Target, a bacterial translation initiation inhibitor: MKQIIATQQAPAAIGPYSQGTAYGEMVYTSGQLPLVPETMQFVEGGIKEQARQSLENLKAVLEASGAGLDTVLKTTCFLSDMENFVAFNEVYTEVFGTENAPARSCVEAARLPKDALVEVEAIAYKK

Starting binder, a nanobody (VHH): QVQLQESGGGLVQAGESLRLSCAASGGSFSQIKEGWFRQAPGKEREFVASIRYADGSTYAMDFVKGRFTISRDNSKNTLYLQMNSLKPEDTAVYYCAAIYIFDADAEWDVELYWGQGTQVTVSS

Co-folded model of the target and the binder:
């Protein structure tokens, strides 16, 4: 049976989607925008601040499912501008490291919701 | 226009209790959640606790967990913060906040509203 993942430690779902879903050991997250969960406003700052917030939101959804950053198999990263890739990648590396890092796609999107600079989703397994 | 009005602040001694209230008025909106923040002199505003409108579930930061309880009276459209076992480090201006969806057809139009704040002072 499909499991619905919800936590108050990540931005509330405000549309026809769940923060995450799971089936068996597999966990799928919605794309995480750089919203501060407590205010539902974008974190102040540029790509590095937004990347940190997006990845913190991702971590919260994963942990609510029994997964974690260390059990992520694949990330998909959307940037509003590939000129931000190096800065994004610095923050991403702080979070996932260089050893045993997840598979990754990183692409430029024409426009992200509410003009976010970044959105990250993940596929993971439960610990 | 959404308006939030805090009340219930004051001067108390360490170990005592206060209950803050936040009355909401104005507009016809779908709320997502409401919460309390605080700001001590010279510090940034920090989150304290929140409650989801849909199911009444609550969340509180570790530094207040077990001491502060957030609740809501839907009939009075009023948010509460029960603060027990107060400590001098709880001294701050306390702000209520509400997160609303504005016009459901414009589904990403989420707005944050603040009250004007109420002072809580805890003496040792």
């Amino acid at each position: 049976m499909k499991q619905i993942i919800a936590t108050q430690q990540a931005p509330a779902a405000i549309g026809p989607y769940s923060q995450g879903t799971a089936y068996g050991e597999m966990v799928y997250t919605s794309g995480q925008l750089p919203l501060v969960p407590e205010t539902m406003q974008f974190v102040e700052g540029g790509i590095k601040e937004q990347a940190r917030q997006s990845l913190e939101n991702l971590k919260a959804v994963l942990e609510a499912s029994g997964a974690g950053l260390d059990t992520v198999l694949k990330t998909t990263c959307f940037l509003s501008d590939m000129e931000n890739f190096v800065a994004f990648n610095e923050v991403y590396t702080e979070v996932f490291g260089t050893e045993n890092a997840p598979a990754r796609s990183c692409v430029e999107a024409a426009r992200l919701p509410k003009d976010a600079l970044v959105e990250v989703e993940a596929i993971a397994y439960k610990k | 226009q959404v308006q939030l009005q805090e009340s219930g602040g004051g001067l108390v001694q360490a170990g005592e209790s206060l209950r803050l209230s936040c009355a909401a008025s104005g507009g016809s909106f779908s709320q997502i959640k409401e919460g309390w923040f605080r700001q001590a002199p010279g510090k940034e505003r920090e989150f304290v606790a929140s409650i989801r409108y849909a199911d009444g579930s609550t969340y509180a930061m570790d530094f207040v967990k077990g001491r502060f309880t957030i609740s809501r009276d839907n009939s009075k459209n009023t948010l509460y913060l029960q603060m027990n076992s107060l400590k001098p480090e709880d001294t701050a201006v306390y702000y209520c906040a509400a997160i609303y969806i504005f016009d459901a057809d414009a589904e990403w139009d989420v707005e944050l509203y603040w009250g004007q704040g109420t002072q809580v002072t805890v003496s040792s």

The site lay in the target's loops (numbering is sequential along each chain). The nanobody's CDR2 met target Gln8 and Gln9, while its Lys33, Phe37 and Phe47 covered target Pro37 to Thr39. CDR3 spanned target Ile14, Thr39 to Gln41, and Lys114. Every structure and binding outcome here was computed, not measured.

The first variant changed isoleucine 99 to threonine and glutamate 111 to tyrosine. Ile99 had rested against target Thr39 and Met40, and Glu111 had grazed Gln41. Predicted affinity fell sharply, and no reliable pose emerged. Lost nonpolar contact at 99 was a plausible cause, though the mutations were not separated.

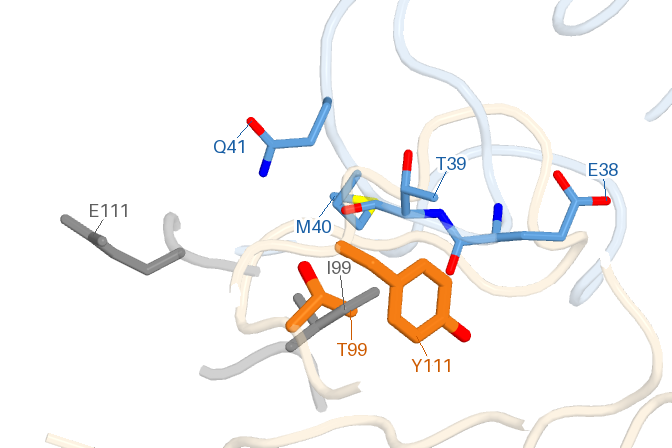
Isoleucine 99 to threonine and glutamate 111 to tyrosine, overlaid on the earlier pose by target Glu38 to Gln41, with old side chains gray, new ones orange and target residues blue. In every panel, a dashed line is a polar contact in that particular model; only those that persist from model to model count as bonds in the text.

Next came arginine 52 to leucine, glutamate 107 to aspartate and valine 110 to leucine. Arg52 had brushed target Gln8, while Glu107 touched target Ile14 lightly and Val110 more fully. Predicted affinity rose, making this the running best. Leu52 settled against target Gln8, Leu110 reached Met40 as well as Ile14, and Asp107 grazed Lys114, which gained a salt bridge to binder Asp109. Better packing and that charge pair probably contributed.

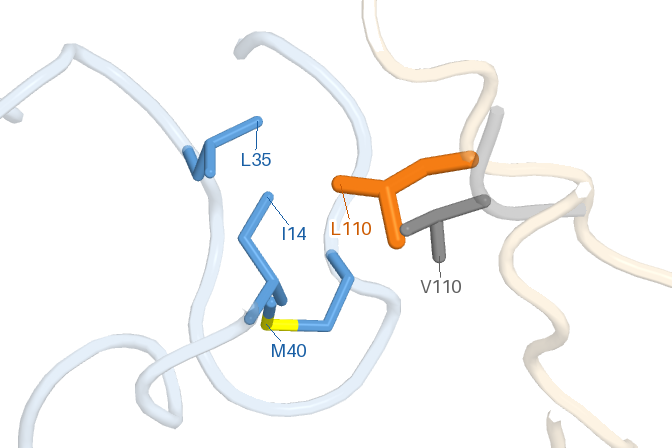
Valine 110 to leucine, with target Ile14, Leu35 and Met40.

On that background, serine 57 to threonine was paired with tyrosine 59 to proline. Ser57's backbone had hydrogen-bonded to target Gln8, and Tyr59 had lain across Gln8 and Gln9, hydrogen-bonding to the latter. Predicted affinity dropped steeply, with no dependable pose. Proline lacks both the aromatic ring and a backbone NH, so it may have disrupted this strand.

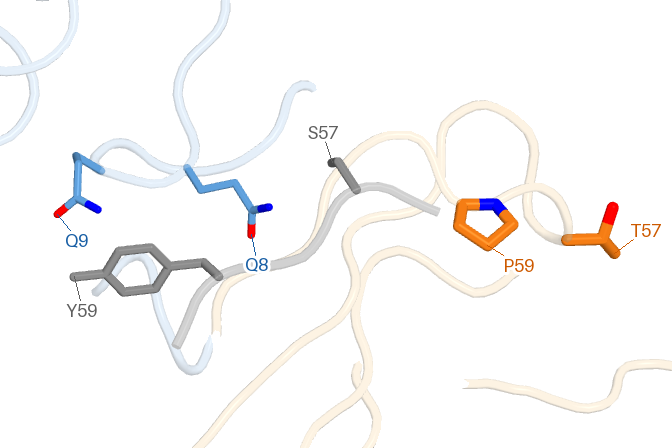
Serine 57 to threonine and tyrosine 59 to proline, overlaid on the earlier pose by target Gln8 and Gln9.

Another variant combined tyrosine 59 to phenylalanine, isoleucine 99 to leucine and aspartate 109 to glutamate. The original residues had engaged the target at Gln8 and Gln9, Thr39 and Met40, and Lys114, respectively. The result was a large fall in predicted affinity and an uncertain pose. Each mutation was conservative, but a missing hydroxyl, shifted branch and longer acid may together have spoiled the fit.

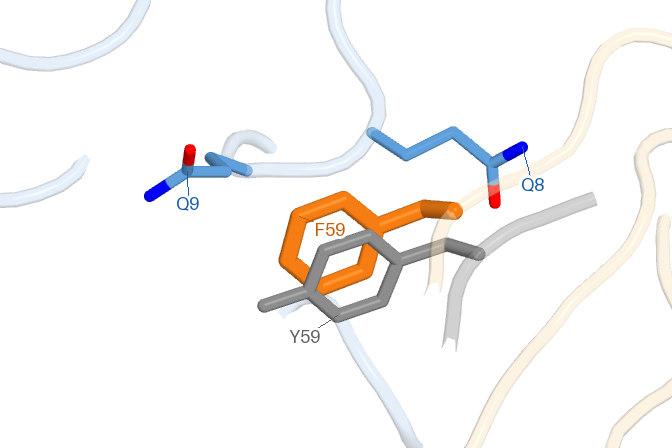
Tyrosine 59 to phenylalanine, with target Gln8 and Gln9.

Aspartate 107 to tyrosine and leucine 110 to lysine altered, respectively, a faint contact with target Lys114 and packing against Ile14 and Met40. Predicted affinity fell heavily, and the binder could not be placed reliably. A charge on that greasy patch was a likely liability.

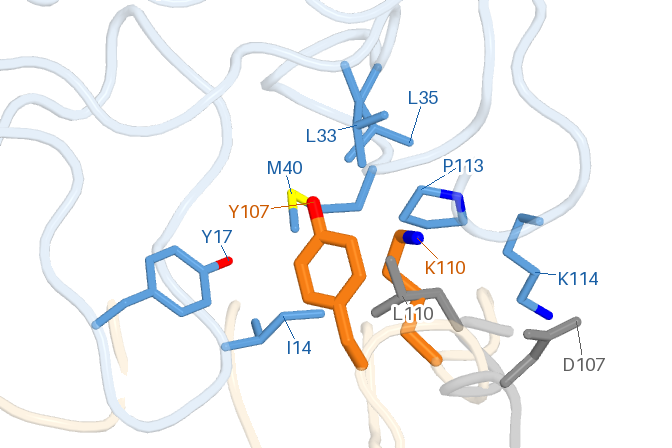
Aspartate 107 to tyrosine and leucine 110 to lysine, near target Ile14, Met40 and Lys114.

Aspartate 103 to asparagine came with tryptophan 108 to tyrosine. Asp103 had no lasting target contact, whereas Trp108 had covered target Ile14, Leu33, Pro113 and Lys114. Predicted affinity was essentially unchanged, so the running best stood. Asn103 stayed uninvolved, and Tyr108 kept target Ile14 and hydrogen-bonded through its backbone to Lys114. That bond, and a new one from binder Thr58's backbone to target Gln8, perhaps offset the smaller ring.

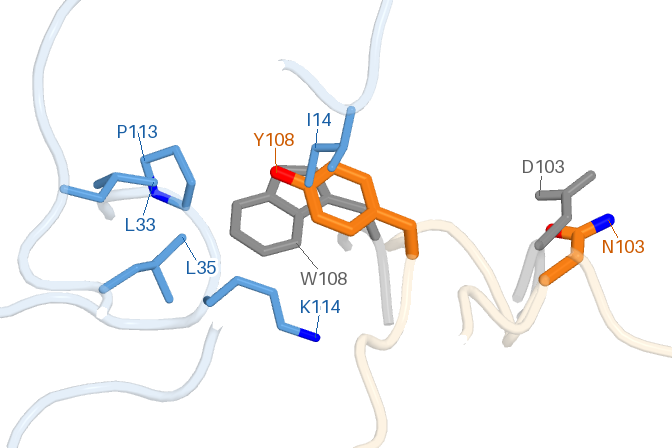
Aspartate 103 to asparagine and tryptophan 108 to tyrosine, with target Ile14, Leu33, Pro113 and Lys114.

Isoleucine 99 to glutamine and isoleucine 101 to valine followed. Ile99 had leaned on target Thr39 and Met40, and Ile101 on Ile14. Predicted affinity plunged, leaving no trustworthy pose. Added polarity at one position and shorter reach at the other may have weakened the hydrophobic contact.

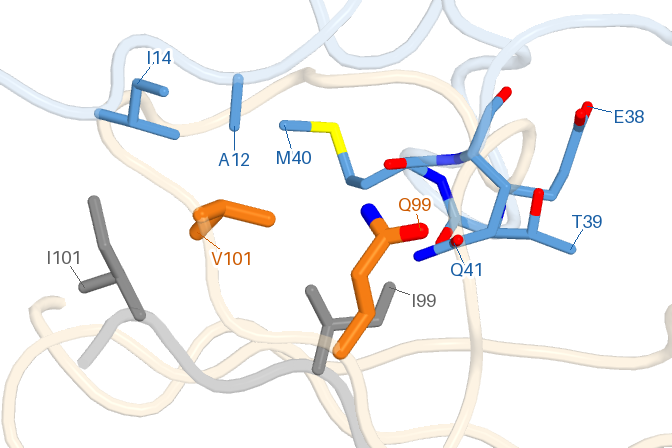
Isoleucine 99 to glutamine and isoleucine 101 to valine, overlaid on the earlier pose by target Ile14, Thr39 and Met40.

The next mutations were serine 57 to leucine, aspartate 107 to asparagine and aspartate 109 to histidine. Ser57 had bonded to target Gln8, and both aspartates sat near target Lys114, with Asp109 forming the salt bridge. Predicted affinity fell. Leu57 kept its backbone bond and added packing against Gln8, but Asn107 and His109 only skimmed Lys114. Losing the charge pair probably outweighed the added contact.

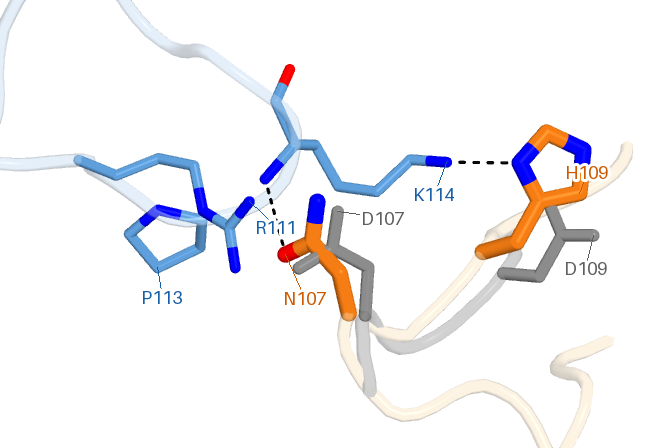
Aspartate 107 to asparagine and aspartate 109 to histidine, with target Arg111, Pro113 and Lys114.

Tyrosine 59 to glutamate, aspartate 107 to glutamate and leucine 110 to lysine were tried together. On the target, the old residues had met Gln8 and Gln9, the edge of Lys114, and Ile14 and Met40, respectively. Predicted affinity fell far below the running best, without a convincing pose. This added to the suspicion of lysine at 110, although losing Tyr59 could also have mattered.

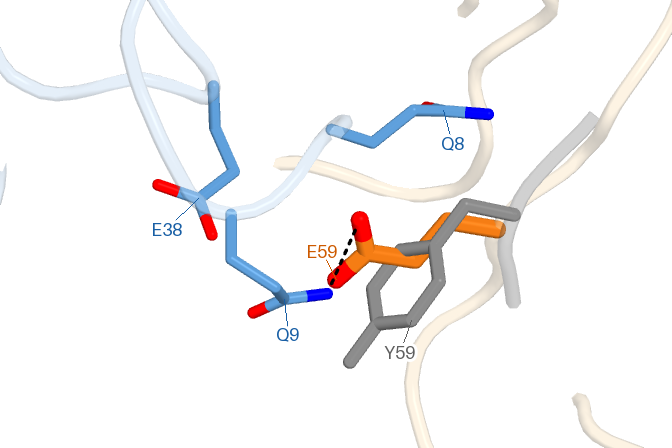
Tyrosine 59 to glutamate, with target Gln8, Gln9 and Glu38.

Aspartate 107 to glutamate then accompanied leucine 112 to tryptophan. Asp107 had grazed target Lys114, and Leu112 had nestled against Thr39 and Gln41. A steep fall in predicted affinity followed, and the pose was unresolved. Since the starting design had accommodated Glu107, crowding by tryptophan seemed the likelier cause.

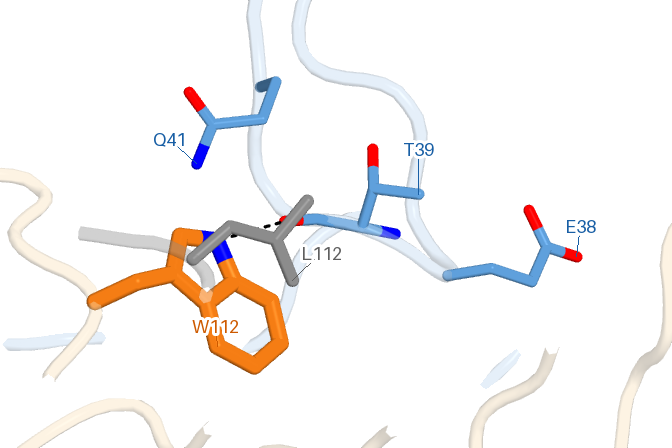
Leucine 112 to tryptophan, with target Glu38, Thr39 and Gln41.

Tryptophan 108 to asparagine and leucine 110 to asparagine replaced side chains that together covered target Ile14, Leu33, Met40, Pro113 and Lys114. Predicted affinity went down. Asn108 scarcely reached target Ile14, and Asn110 hydrogen-bonded to Gln41, apparently too little to repay the lost nonpolar surface.

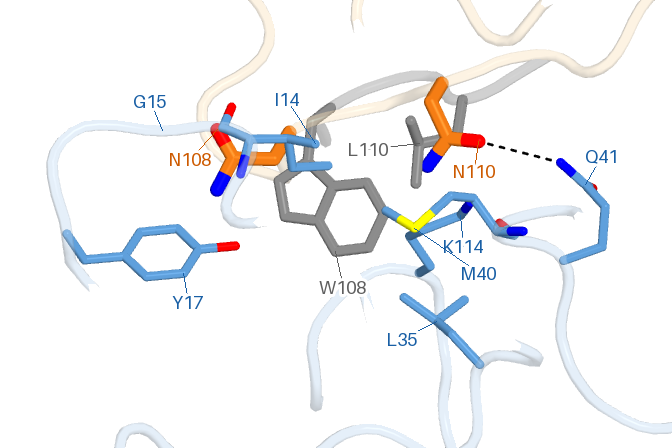
Tryptophan 108 and leucine 110 each to asparagine, near target Ile14, Met40 and Gln41.

Leucine 52 to serine and aspartate 109 to tyrosine changed a residue resting on target Gln8 and the salt-bridge partner of target Lys114. Predicted affinity fell substantially. Both new residues made only glancing contact, and binder Trp108 lost its packing against target Pro113. Loosening CDR2 and CDR3 at once may explain the size of the drop.

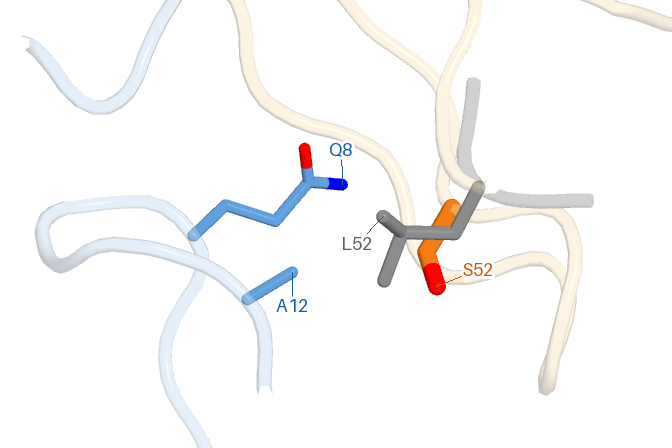
Leucine 52 to serine, with target Gln8 and Ala12.

Serine 57 to arginine and tyrosine 59 to aspartate revisited the backbone bond to target Gln8 and the ring lying over Gln8 and Gln9. This lowered predicted affinity. Both hydrogen bonds survived, and Asp59 still pressed against target Gln8 but no longer against Gln9, suggesting that the ring's broad surface had been useful.

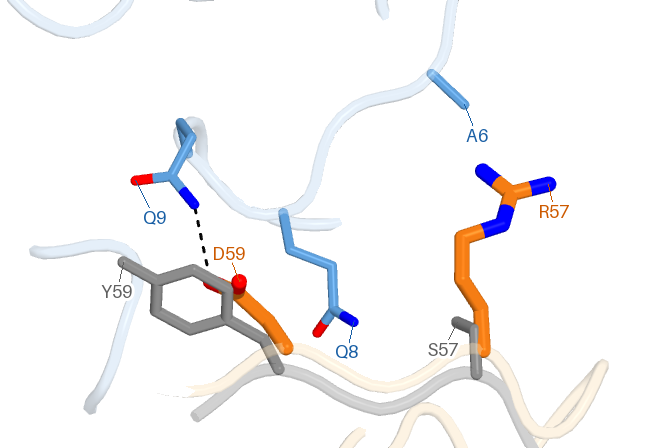
Serine 57 to arginine and tyrosine 59 to aspartate, with target Ala6, Gln8 and Gln9.

Tryptophan 108 to tyrosine returned alongside glutamate 111 to leucine. Trp108 had contacted target Ile14, Leu33, Pro113 and Lys114, while Glu111 had just reached Gln41. Predicted affinity rose, and this became the running best. Tyr108 lay against target Ile14 and Lys114, with a backbone bond to the latter. Leu111 still only grazed Gln41, but binder Leu110 now met target Leu35. Because the earlier Tyr108 variant had been neutral, Leu111 may have helped indirectly by adjusting the loop.

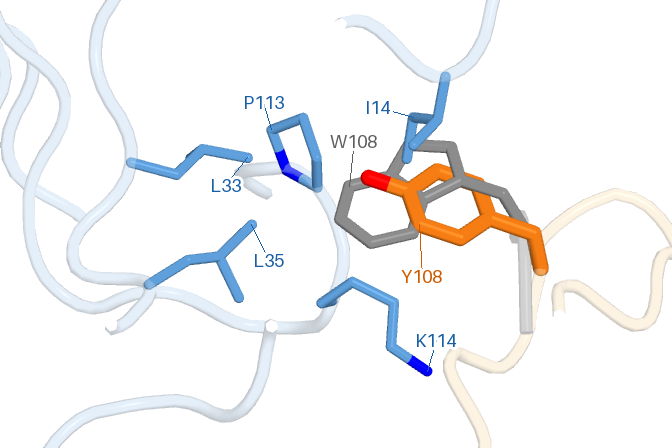
Tryptophan 108 to tyrosine, with target Ile14, Leu33, Leu35, Pro113 and Lys114.

That design then received glutamine 31 to leucine and isoleucine 101 to leucine. Gln31 had made no persistent target contact, and Ile101 had sat against target Ile14. Predicted affinity climbed, and both mutations were carried forward. Leu31 remained uninvolved and Leu101 still met Ile14, so the contacts did not explain the gain.

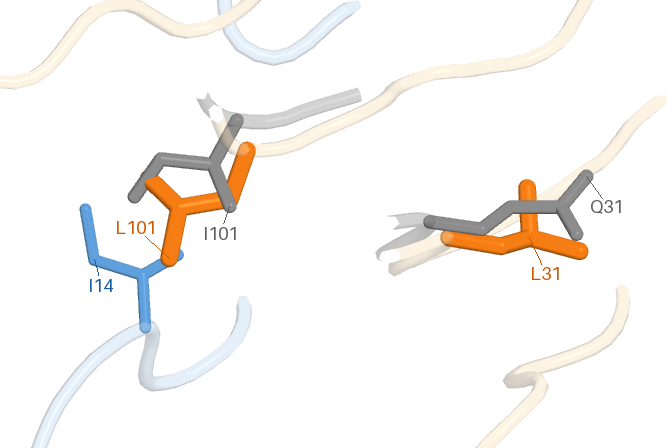
Glutamine 31 to leucine and isoleucine 101 to leucine, with target Ile14.

Isoleucine 99 to asparagine and leucine 101 to glutamate changed the residues packed against target Thr39 and Met40, and against Ile14, respectively. Predicted affinity fell sharply. Asn99 kept target Met40 and hydrogen-bonded to Thr39's backbone, while Glu101 hardly touched Ile14. Polar groups probably suited this nonpolar surface poorly, despite the new bond.

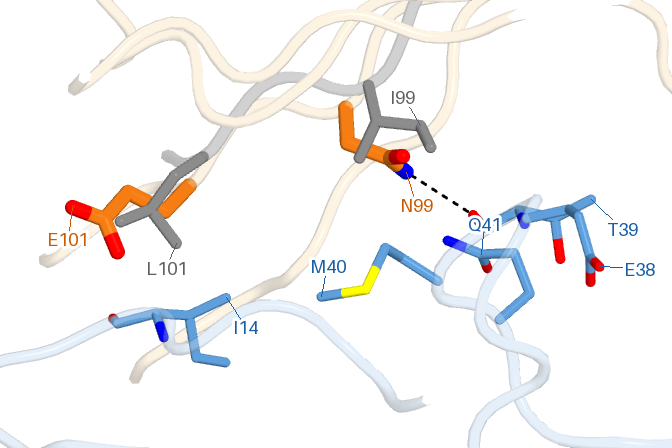
Isoleucine 99 to asparagine and leucine 101 to glutamate, near target Ile14, Thr39 and Met40.

The best design overall was: QVQLQESGGGLVQAGESLRLSCAASGGSFSLIKEGWFRQAPGKEREFVASILYADGSTYAMDFVKGRFTISRDNSKNTLYLQMNSLKPEDTAVYYCAAIYLFDADADYDLLLYWGQGTQVTVSS

It differed from the start by Leu31, Leu52, Leu101, Asp107, Tyr108, Leu110 and Leu111, and its predicted affinity was far higher. Its confidently modelled interface also included a salt bridge from binder Asp107 to target Arg111.

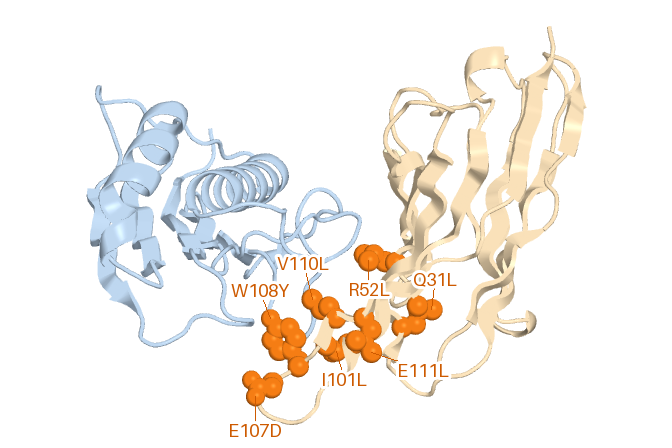
The whole final complex, with the target pale blue, the binder pale orange and side chains differing from the start as orange spheres.

For this target, the predictions favored a hydrophobic CDR3 face: binder Ile99, Leu101, Leu110 and Leu112 over target Ile14 and Thr39 to Gln41, plus an aromatic residue at 108 against target Ile14 and Lys114. They also favored acids beside that face, especially Asp109 opposite target Lys114. In CDR2, Leu52, Tyr59 and the backbone at 57 held target Gln8 and Gln9. Binder Lys33, Phe37 and Phe47 kept their contacts but were never varied. Variants scored poorly when they put polar or charged residues at 99, 101 or 110, brought tryptophan to 112, or replaced Ile99, Tyr59 or Asp109, even conservatively. Because mutations always came in groups, these preferences for individual positions remain inferences.